The target is the GrpE protein homolog from Dothideomycetes.

Target sequence: MTDKILMATLKKHGLERFDPSPELERFDPNVHEAVFQTPMPDKEDGVCFFTQQKGFLLNGRVLRAAKVGVVKNS

Starting nanobody, numbered sequentially along the chain: EVQLQESGGGLVQAGGSLRLSCAASGSISYIAIAGWYRQAPGKQREVVAVINNDGNAFYVDSVKGRFTISRDNAKNTVYLQMNSLKPEDTAVYYCNVILSGRRGYREWGKGTLVTVSS

Co-folded model of the target and the binder:
Amino acid sequence: MTDKILMATLKKHGLERFDPSPELERFDPNVHEAVFQTPMPDKEDGVCFFTQQKGFLLNGRVLRAAKVGVVKNS
Amino acid sequence: EVQLQESGGGLVQAGGSLRLSCAASGSISYIAIAGWYRQAPGKQREVVAVINNDGNAFYVDSVKGRFTISRDNAKNTVYLQMNSLKPEDTAVYYCNVILSGRRGYREWGKGTLVTVSS
């Protein structure tokens, strides 16, 4: 509850959270931090399949990388 | 150092249910990520389900709708409720955790055998 109020206030000042795993975004070290990797043959190598911690944008710029789990098939 | 202990495996008929538990002990600061993996004979270990500290979970397609991962942070314990079990679910099940502030670090349990008979 407190987190929702804080996030709403910060959004008014240009802060946005982002989550790369629902869309299986490709891992990008400028935007994401890989905290673990695991094989998943039914998914494309190098996609973010799980988000441990969402990232933040400030006025469209990456303020904090999202912490993710990444598919590694080789 | 973290110690992992899986339990709850056994022999069950197809269509049955089992609940696996994974107790984490030792130098535990905070479990950021917990997961269940399984390894059938002659196959590599594969992910089954993963859950983060806020309860959001990922499931591989073969278990969606049948398995539920959950965690009890007060007990540092992770659960896997397995329903509608199939012979294809037969494997040794392992748990793994990633502690807050760590990268690439996974604490493996010793595993618990699940056998599903037709």

All structures here are modeled, and every effect on binding is a prediction drawn from them, not a measurement.

Round 1 makes the swaps Phe58Met + Gly104Lys. In the binder's CDR2, Phe58 rests against target Met40, Lys43, Phe49 and Phe50, while Gly104 in CDR3 has no steady partner. Following these swaps, predicted binding is reduced, so the starting design remains the reference, the best design so far and the basis for the next round. Met58 keeps only the two phenylalanines, Lys104 merely brushes target Ala34 and Val35, and binder Arg106 loses a hydrogen bond to the backbone of target Gln37. Thinner packing at 58 is a plausible cause, though neither swap is isolated.

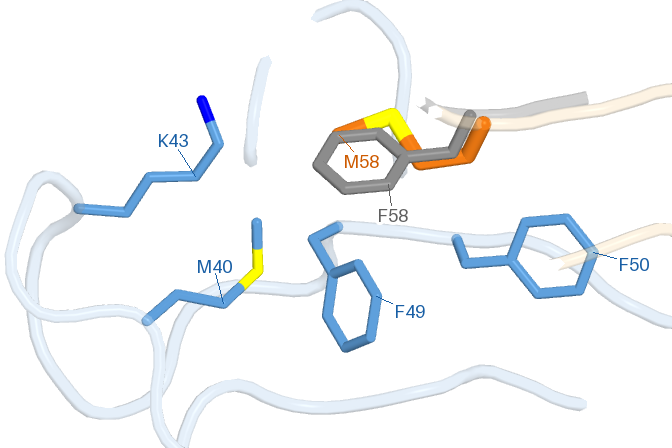
Phe58Met, with the old side chain gray, the new one orange, and target Met40, Lys43, Phe49 and Phe50 blue. In every panel, a dashed line is a polar contact in that particular model; the description keeps to bonds found in a majority of the models.

Round 2 tries Asn56Val + Gly104Trp. Asn56 in CDR2 only grazes target Phe50, and Gly104 offers no side chain. The pair is predicted to bind more tightly and becomes the reference. Val56 remains marginal, but Trp104 hydrogen-bonds to target Glu33 and lies against Val35 and Lys67. Binder Ile33 and Ile98 also gain contact with target Val35. The indole, a broad nonpolar face with a hydrogen-bond donor, seems suited to this mixed patch, although Val56 may share the credit.

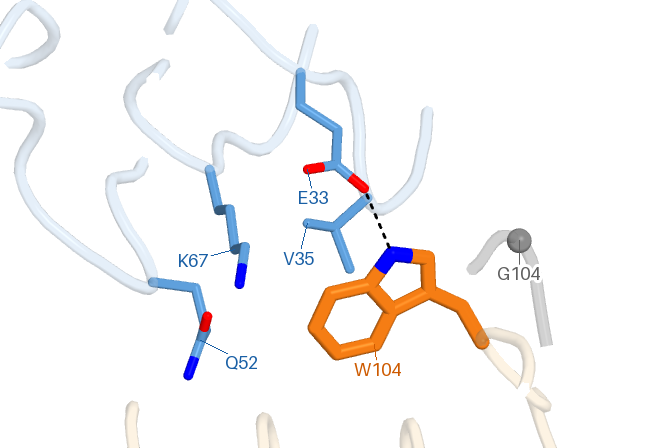
Gly104Trp near target Glu33, Val35 and Lys67, with the old binder laid onto the new pose.

Round 3 makes Phe58Arg alone, replacing the ring that spans target Met40, Lys43, Phe49 and Phe50. Relative to the reference, computed binding deteriorates sharply. Arg58 retains only target Phe50, and a new salt bridge from binder Asp61 to target Lys43 does not make up the loss. A charged side chain probably covers this largely hydrophobic patch poorly.

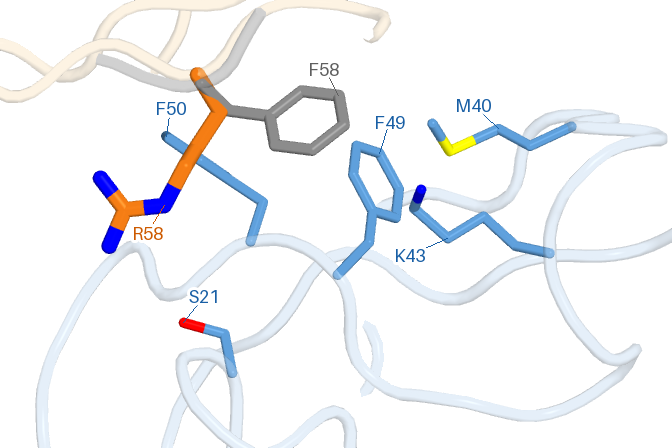
Phe58Arg beside target Met40, Lys43, Phe49 and Phe50.

Round 4 tests Tyr30Val + Trp104Phe. Tyr30 in CDR1 skims target Gln52, while Trp104 engages target Glu33, Val35 and Lys67. Modeling places the variant below the reference. Val30 has no steady contact, and Phe104 lies on target Val35 and Phe36 without the hydrogen bond. Binder Ile33 and Ile98 lose target Val35, and binder Ala32 loses target Gln52. The missing indole donor may matter, but its effect cannot be separated from that of Val30.

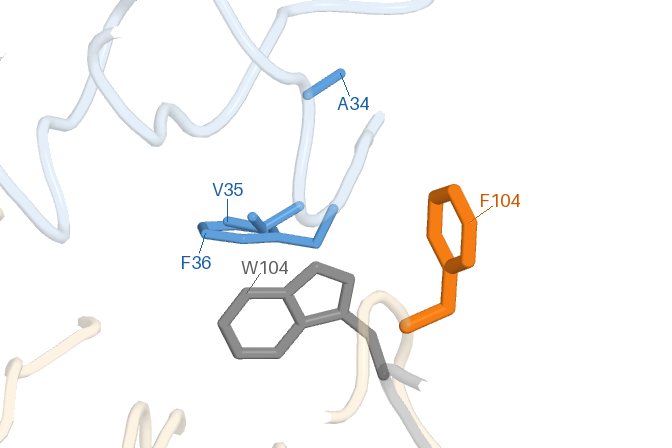
Trp104Phe near target Ala34, Val35 and Phe36, with the old binder laid onto the new pose.

Round 5 introduces Phe58Pro + Trp104Arg, replacing the rings that cover the target's Phe49 and Val35 patches, respectively. After these swaps, the binder is expected to show a large loss in affinity. No reliable binding arrangement emerges, so the new contacts are unknown. Removing both aromatic groups probably costs too much packing, and proline may also distort the backbone.

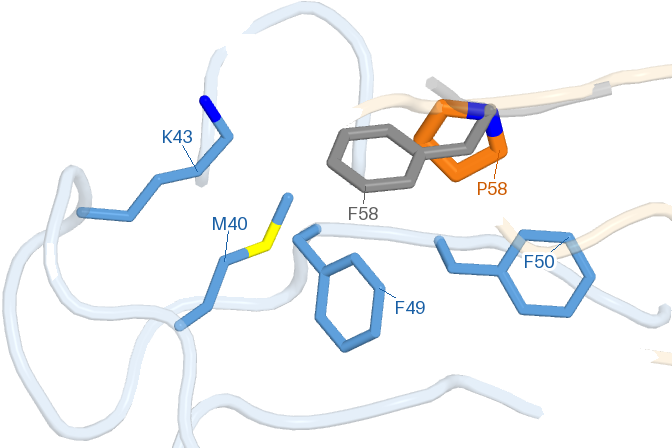
Phe58Pro with target Met40, Lys43, Phe49 and Phe50.

Round 6 makes Ile33Leu + Asn52Ser. Ile33 in CDR1 contacts target Val35, Phe36, Phe50 and Gln52. Asn52 in CDR2 touches target Phe50 and hydrogen-bonds to the backbone of target Thr51. For this pair, the predicted verdict is unfavorable. Leu33 keeps only the phenylalanines, Ser52 loses the backbone bond, and binder Phe58 and Ile98 shed some packing. Binder Tyr37 gains a hydrogen bond to target Thr38, and binder Arg102 a salt bridge to target Glu33, but these apparently cannot offset a looser central fit.

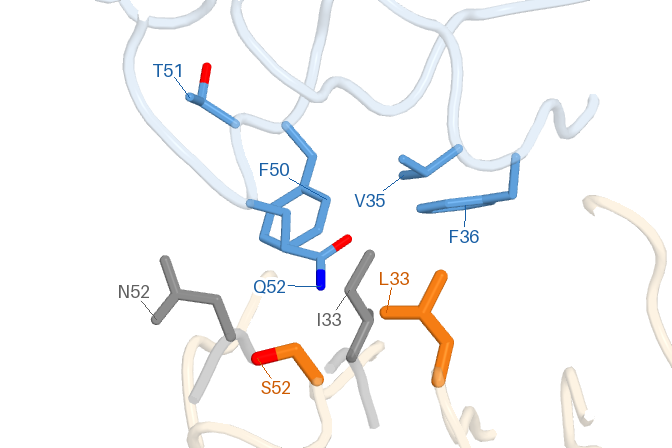
Ile33Leu + Asn52Ser among target Val35, Phe36, Phe50, Thr51 and Gln52.

Round 7 combines Phe58Lys + Arg106Glu. Phe58 covers the patch around target Phe49, and Arg106 in CDR3 now leans on target Phe36. Following the swaps, modeled binding is greatly reduced. Lys58 reaches only target Phe50, and Glu106 has no steady partner. The resemblance to round 3 suggests that charge in place of the ring is again costly.

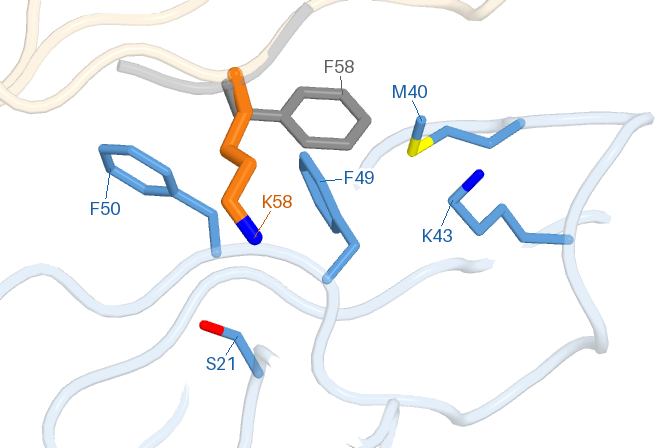
Phe58Lys beside target Met40, Lys43, Phe49 and Phe50.

Round 8 tries Asn53Asp + Arg106Gln. Asn53 in CDR2 lightly touches target Gln52, and Arg106 rests on target Phe36. The variant is predicted to bind more tightly, and both swaps enter the reference. Asp53 hydrogen-bonds to target Gln52, while Gln106 makes no lasting contact. A carboxylate is a good acceptor for a glutamine amide, which may explain the gain, though removing the arginine could also contribute.

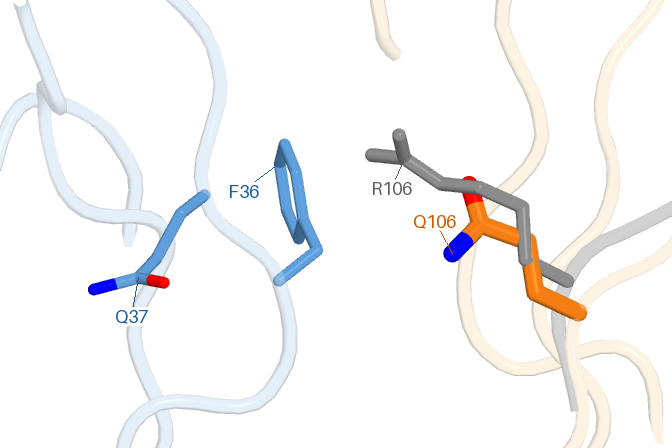
Arg106Gln near target Phe36 and Gln37.

Round 9 applies Phe58Lys by itself, at the ring touching target Met40, Lys43, Phe49 and Phe50. Against the reference, predicted binding deteriorates severely. Lys58 holds only target Phe50, while binder Ala32 and Ile98 lose target Gln52 and Val35, respectively. This swap alone therefore suffices for a large loss, probably because a flexible, charged chain cannot replace a flat hydrophobic surface.

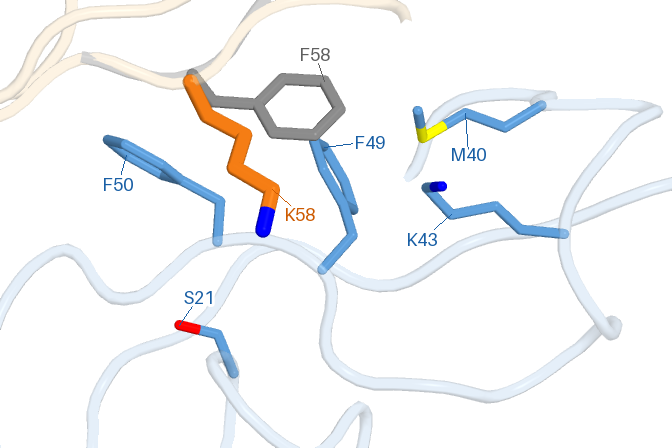
Phe58Lys with target Ser21, Met40, Lys43, Phe49 and Phe50.

Round 10 makes Ala57Asn at a CDR2 position that grazes target Phe50. The calculation places it below the reference. Asn57 grazes the same ring, and binder Ala32 loses its contact with target Gln52. The local contacts do not explain the decline.

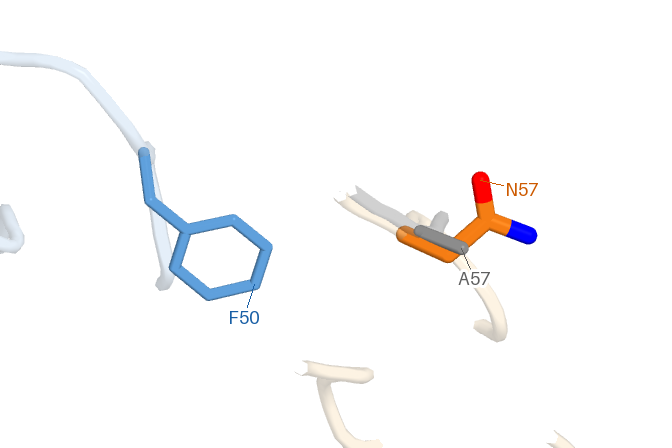
Ala57Asn next to target Phe50.

Round 11 tests Asn52Tyr + Val56Asp. Asn52 sits against target Phe50 and Gln52 and bonds to the Thr51 backbone, while binder Val56 skims target Phe50. After the swaps, a large loss in affinity is expected. The model finds no dependable pose. Tyrosine may be too bulky for the asparagine's place, and aspartate may be unwelcome beside an aromatic face.

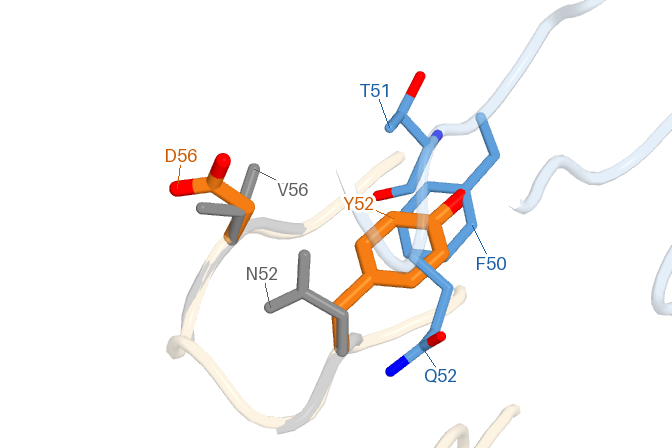
Asn52Tyr + Val56Asp laid onto the earlier design's pose, with target Phe50, Thr51 and Gln52.

Round 12 introduces Ile33Lys, where isoleucine nestles among target Val35, Phe36, Phe50 and Gln52. Here the computed verdict is strongly unfavorable. No convincing complex forms, plausibly because the swap would bury a charge among mostly nonpolar neighbors.

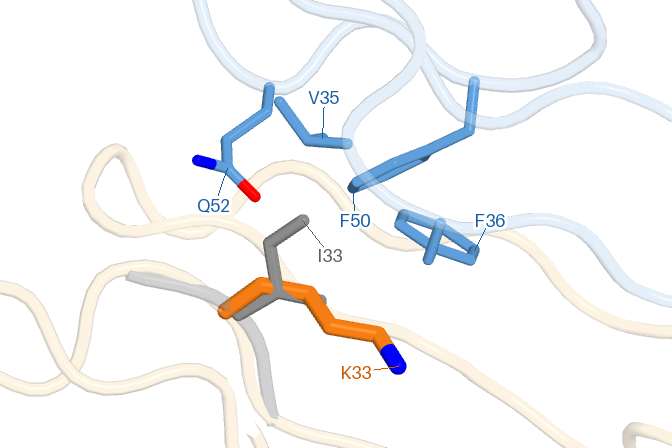
Ile33Lys among target Val35, Phe36, Phe50 and Gln52.

Round 13 pairs Ile33Leu + Phe58Ile. Both old residues touch target Phe50, with Ile33 extending to target Phe36 and Phe58 to target Phe49. Following this change, predicted binding falls steeply, and the pose is uncertain. Both replacements are hydrophobic, which suggests that shape matters as well as nonpolar character at one or both sites.

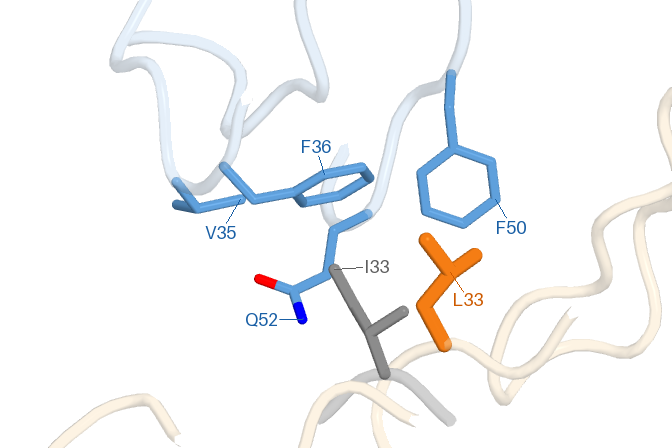
Ile33Leu with target Val35, Phe36, Phe50 and Gln52.

Round 14 makes Val50Phe + Ile51Phe in CDR2. Val50 contacts target Phe36 and Phe50, and Ile51 scarcely reaches the latter. The variant is predicted to bind far more loosely than the reference. The binder's new ring at 50 adds contact with target Phe49, its ring at 51 stays peripheral, and its Ile98 loses target Val35. These contacts hardly explain so large a drop; crowding or strain within the nanobody is possible.

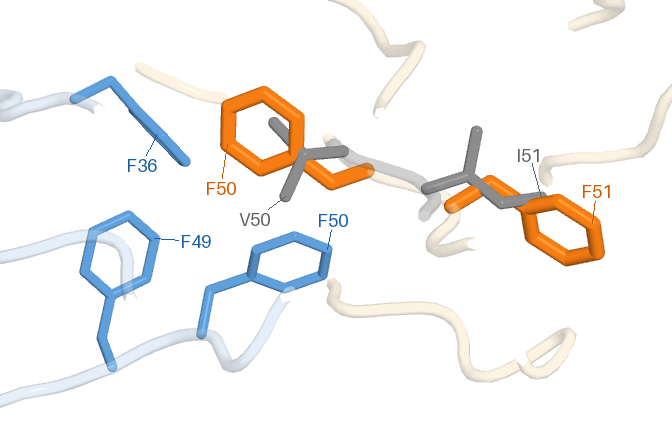
Val50Phe + Ile51Phe opposite target Phe36, Phe49 and Phe50.

Round 15 tries Val50Asp + Asn52Leu. Val50 lies against target Phe36 and Phe50, and Asn52 supplies the bond to the backbone of target Thr51. Relative to the reference, modeled binding deteriorates greatly, with no trustworthy pose. One swap brings charge to an aromatic surface and the other removes a hydrogen-bonding amide, so either could be responsible.

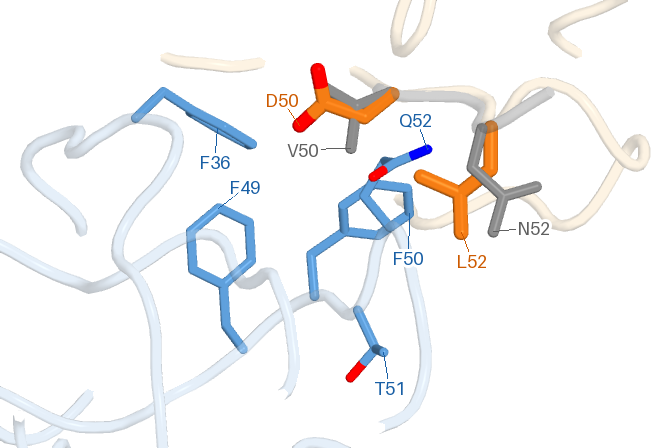
Val50Asp + Asn52Leu laid onto the earlier design's pose, with target Phe36, Phe49, Phe50, Thr51 and Gln52.

Round 16 tests Ala32Thr + Asn52Glu. Ala32 in CDR1 touches target Gln52, and Asn52 fits against target Phe50, Thr51 and Gln52. Modeling places the pair far below the reference and leaves the binding arrangement unresolved. The longer, charged glutamate may fail to reproduce asparagine's backbone bond, though added bulk at 32 could also interfere.

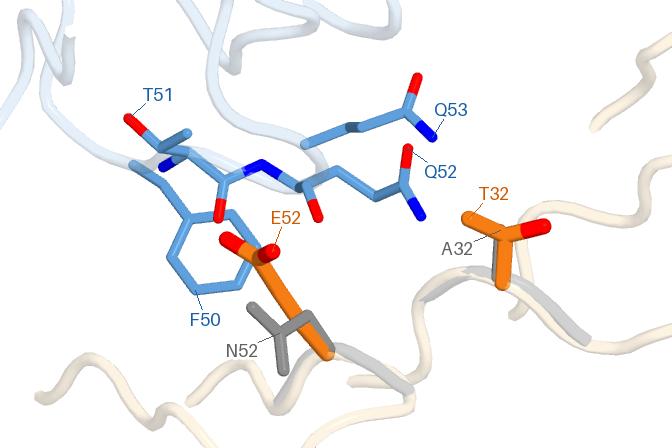
Ala32Thr + Asn52Glu laid onto the earlier design's pose, with target Phe50, Thr51, Gln52 and Gln53.

Round 17 makes Ile33His at the position facing target Val35, Phe36, Phe50 and Gln52. After this swap, the binder is expected to lose much of its affinity. It has no well-defined pose, and a flat, polar imidazole is probably a poor match for a site that accommodates a branched hydrocarbon.

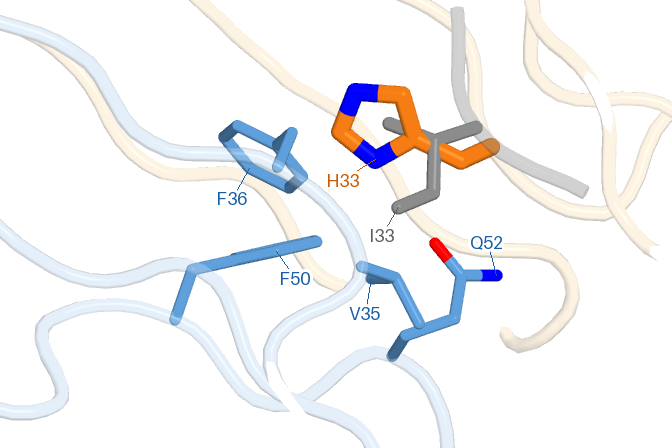
Ile33His among target Val35, Phe36, Phe50 and Gln52.

Round 18 tries Ile33Val, trimming one carbon from the side chain that meets those same target residues. The predicted verdict is favorable, and Val33 joins the reference. It gives up target Val35 but keeps Phe36, Phe50 and Gln52, while binder Asn52 gains a hydrogen bond to the backbone of target Gln52. Valine preserves the nonpolar, beta-branched shape that leucine, lysine and histidine lack, and its smaller size may let CDR2 settle closer.

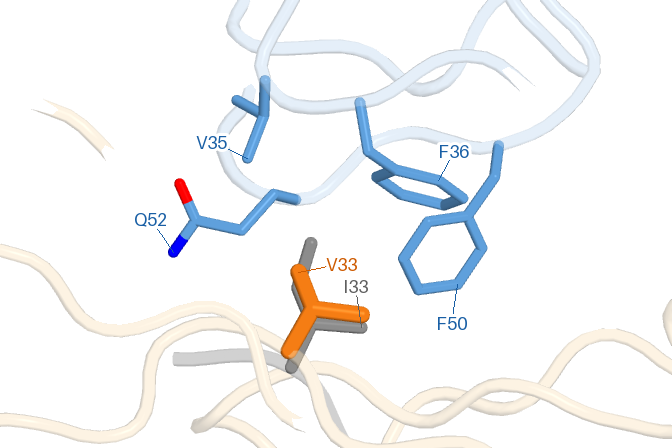
Ile33Val among target Val35, Phe36, Phe50 and Gln52.

Round 19 combines Asp53Lys + Phe58Leu. Asp53 hydrogen-bonds to target Gln52, and Phe58 spans target Met40, Lys43, Phe49 and Phe50. Following the swaps, computed binding is reduced. Lys53 only brushes target Gln52, Leu58 keeps just the phenylalanines, and binder Asn52 loses its newly gained backbone bond. Lost hydrogen bonds and narrower packing may both contribute.

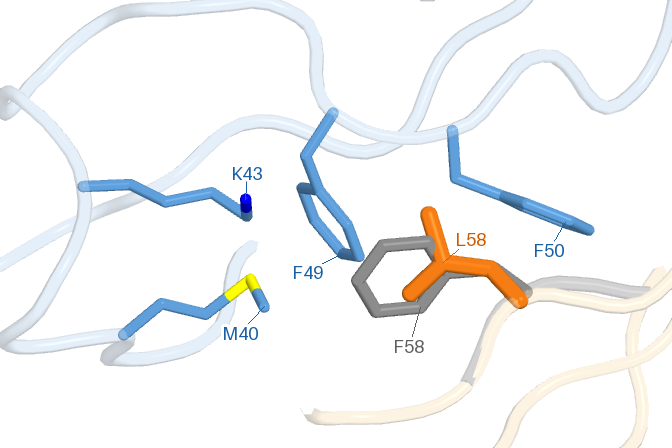
Phe58Leu beside target Met40, Lys43, Phe49 and Phe50.

The best design overall is the reference from round 18, carrying Ile33Val + Asn53Asp + Asn56Val + Gly104Trp + Arg106Gln. It is predicted to bind far better than the start, and its interface is modeled with confidence.

Final sequence: EVQLQESGGGLVQAGGSLRLSCAASGSISYIAVAGWYRQAPGKQREVVAVINDDGVAFYVDSVKGRFTISRDNAKNTVYLQMNSLKPEDTAVYYCNVILSGRRWYQEWGKGTLVTVSS

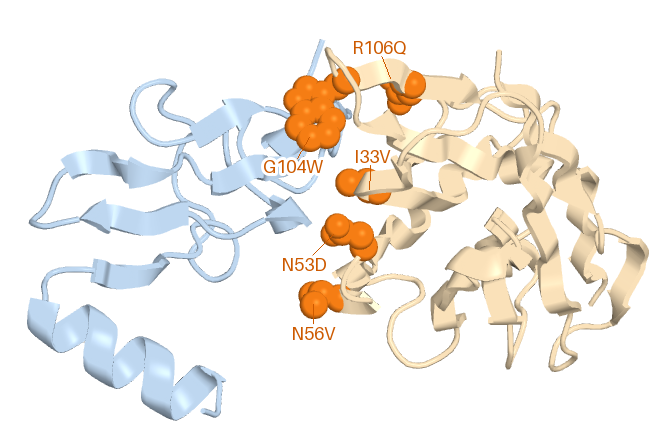
The whole final complex, with the target pale blue, the binder pale orange, and side chains that differ from the start as orange spheres.

For this target, the predictions favor a closely fitted hydrophobic surface over its Phe36, Phe49 and Phe50. On the binder, that means compact, beta-branched valines at 33 and 50 and phenylalanine at 58, whose ring also reaches target Met40 and Lys43. Binder Val47 and Ile98, never varied, extend the packing to target Thr38 and Val35, respectively. Around this core, the favored design places hydrogen-bonding groups: Asn52 for the backbone of target Thr51 and Gln52, Asp53 for target Gln52, and Trp104 for target Glu33, with its ring against Val35 and Lys67. Support for these three binder residues comes only from paired swaps.

The predictions argue against charge at binder positions 33 and 58, and against histidine at 33. Less directly, they disfavor bulk or charge at 50, replacement of Asn52, and nonaromatic residues at 58. A salt bridge gained at the rim is not predicted to repay packing lost from the aromatic center.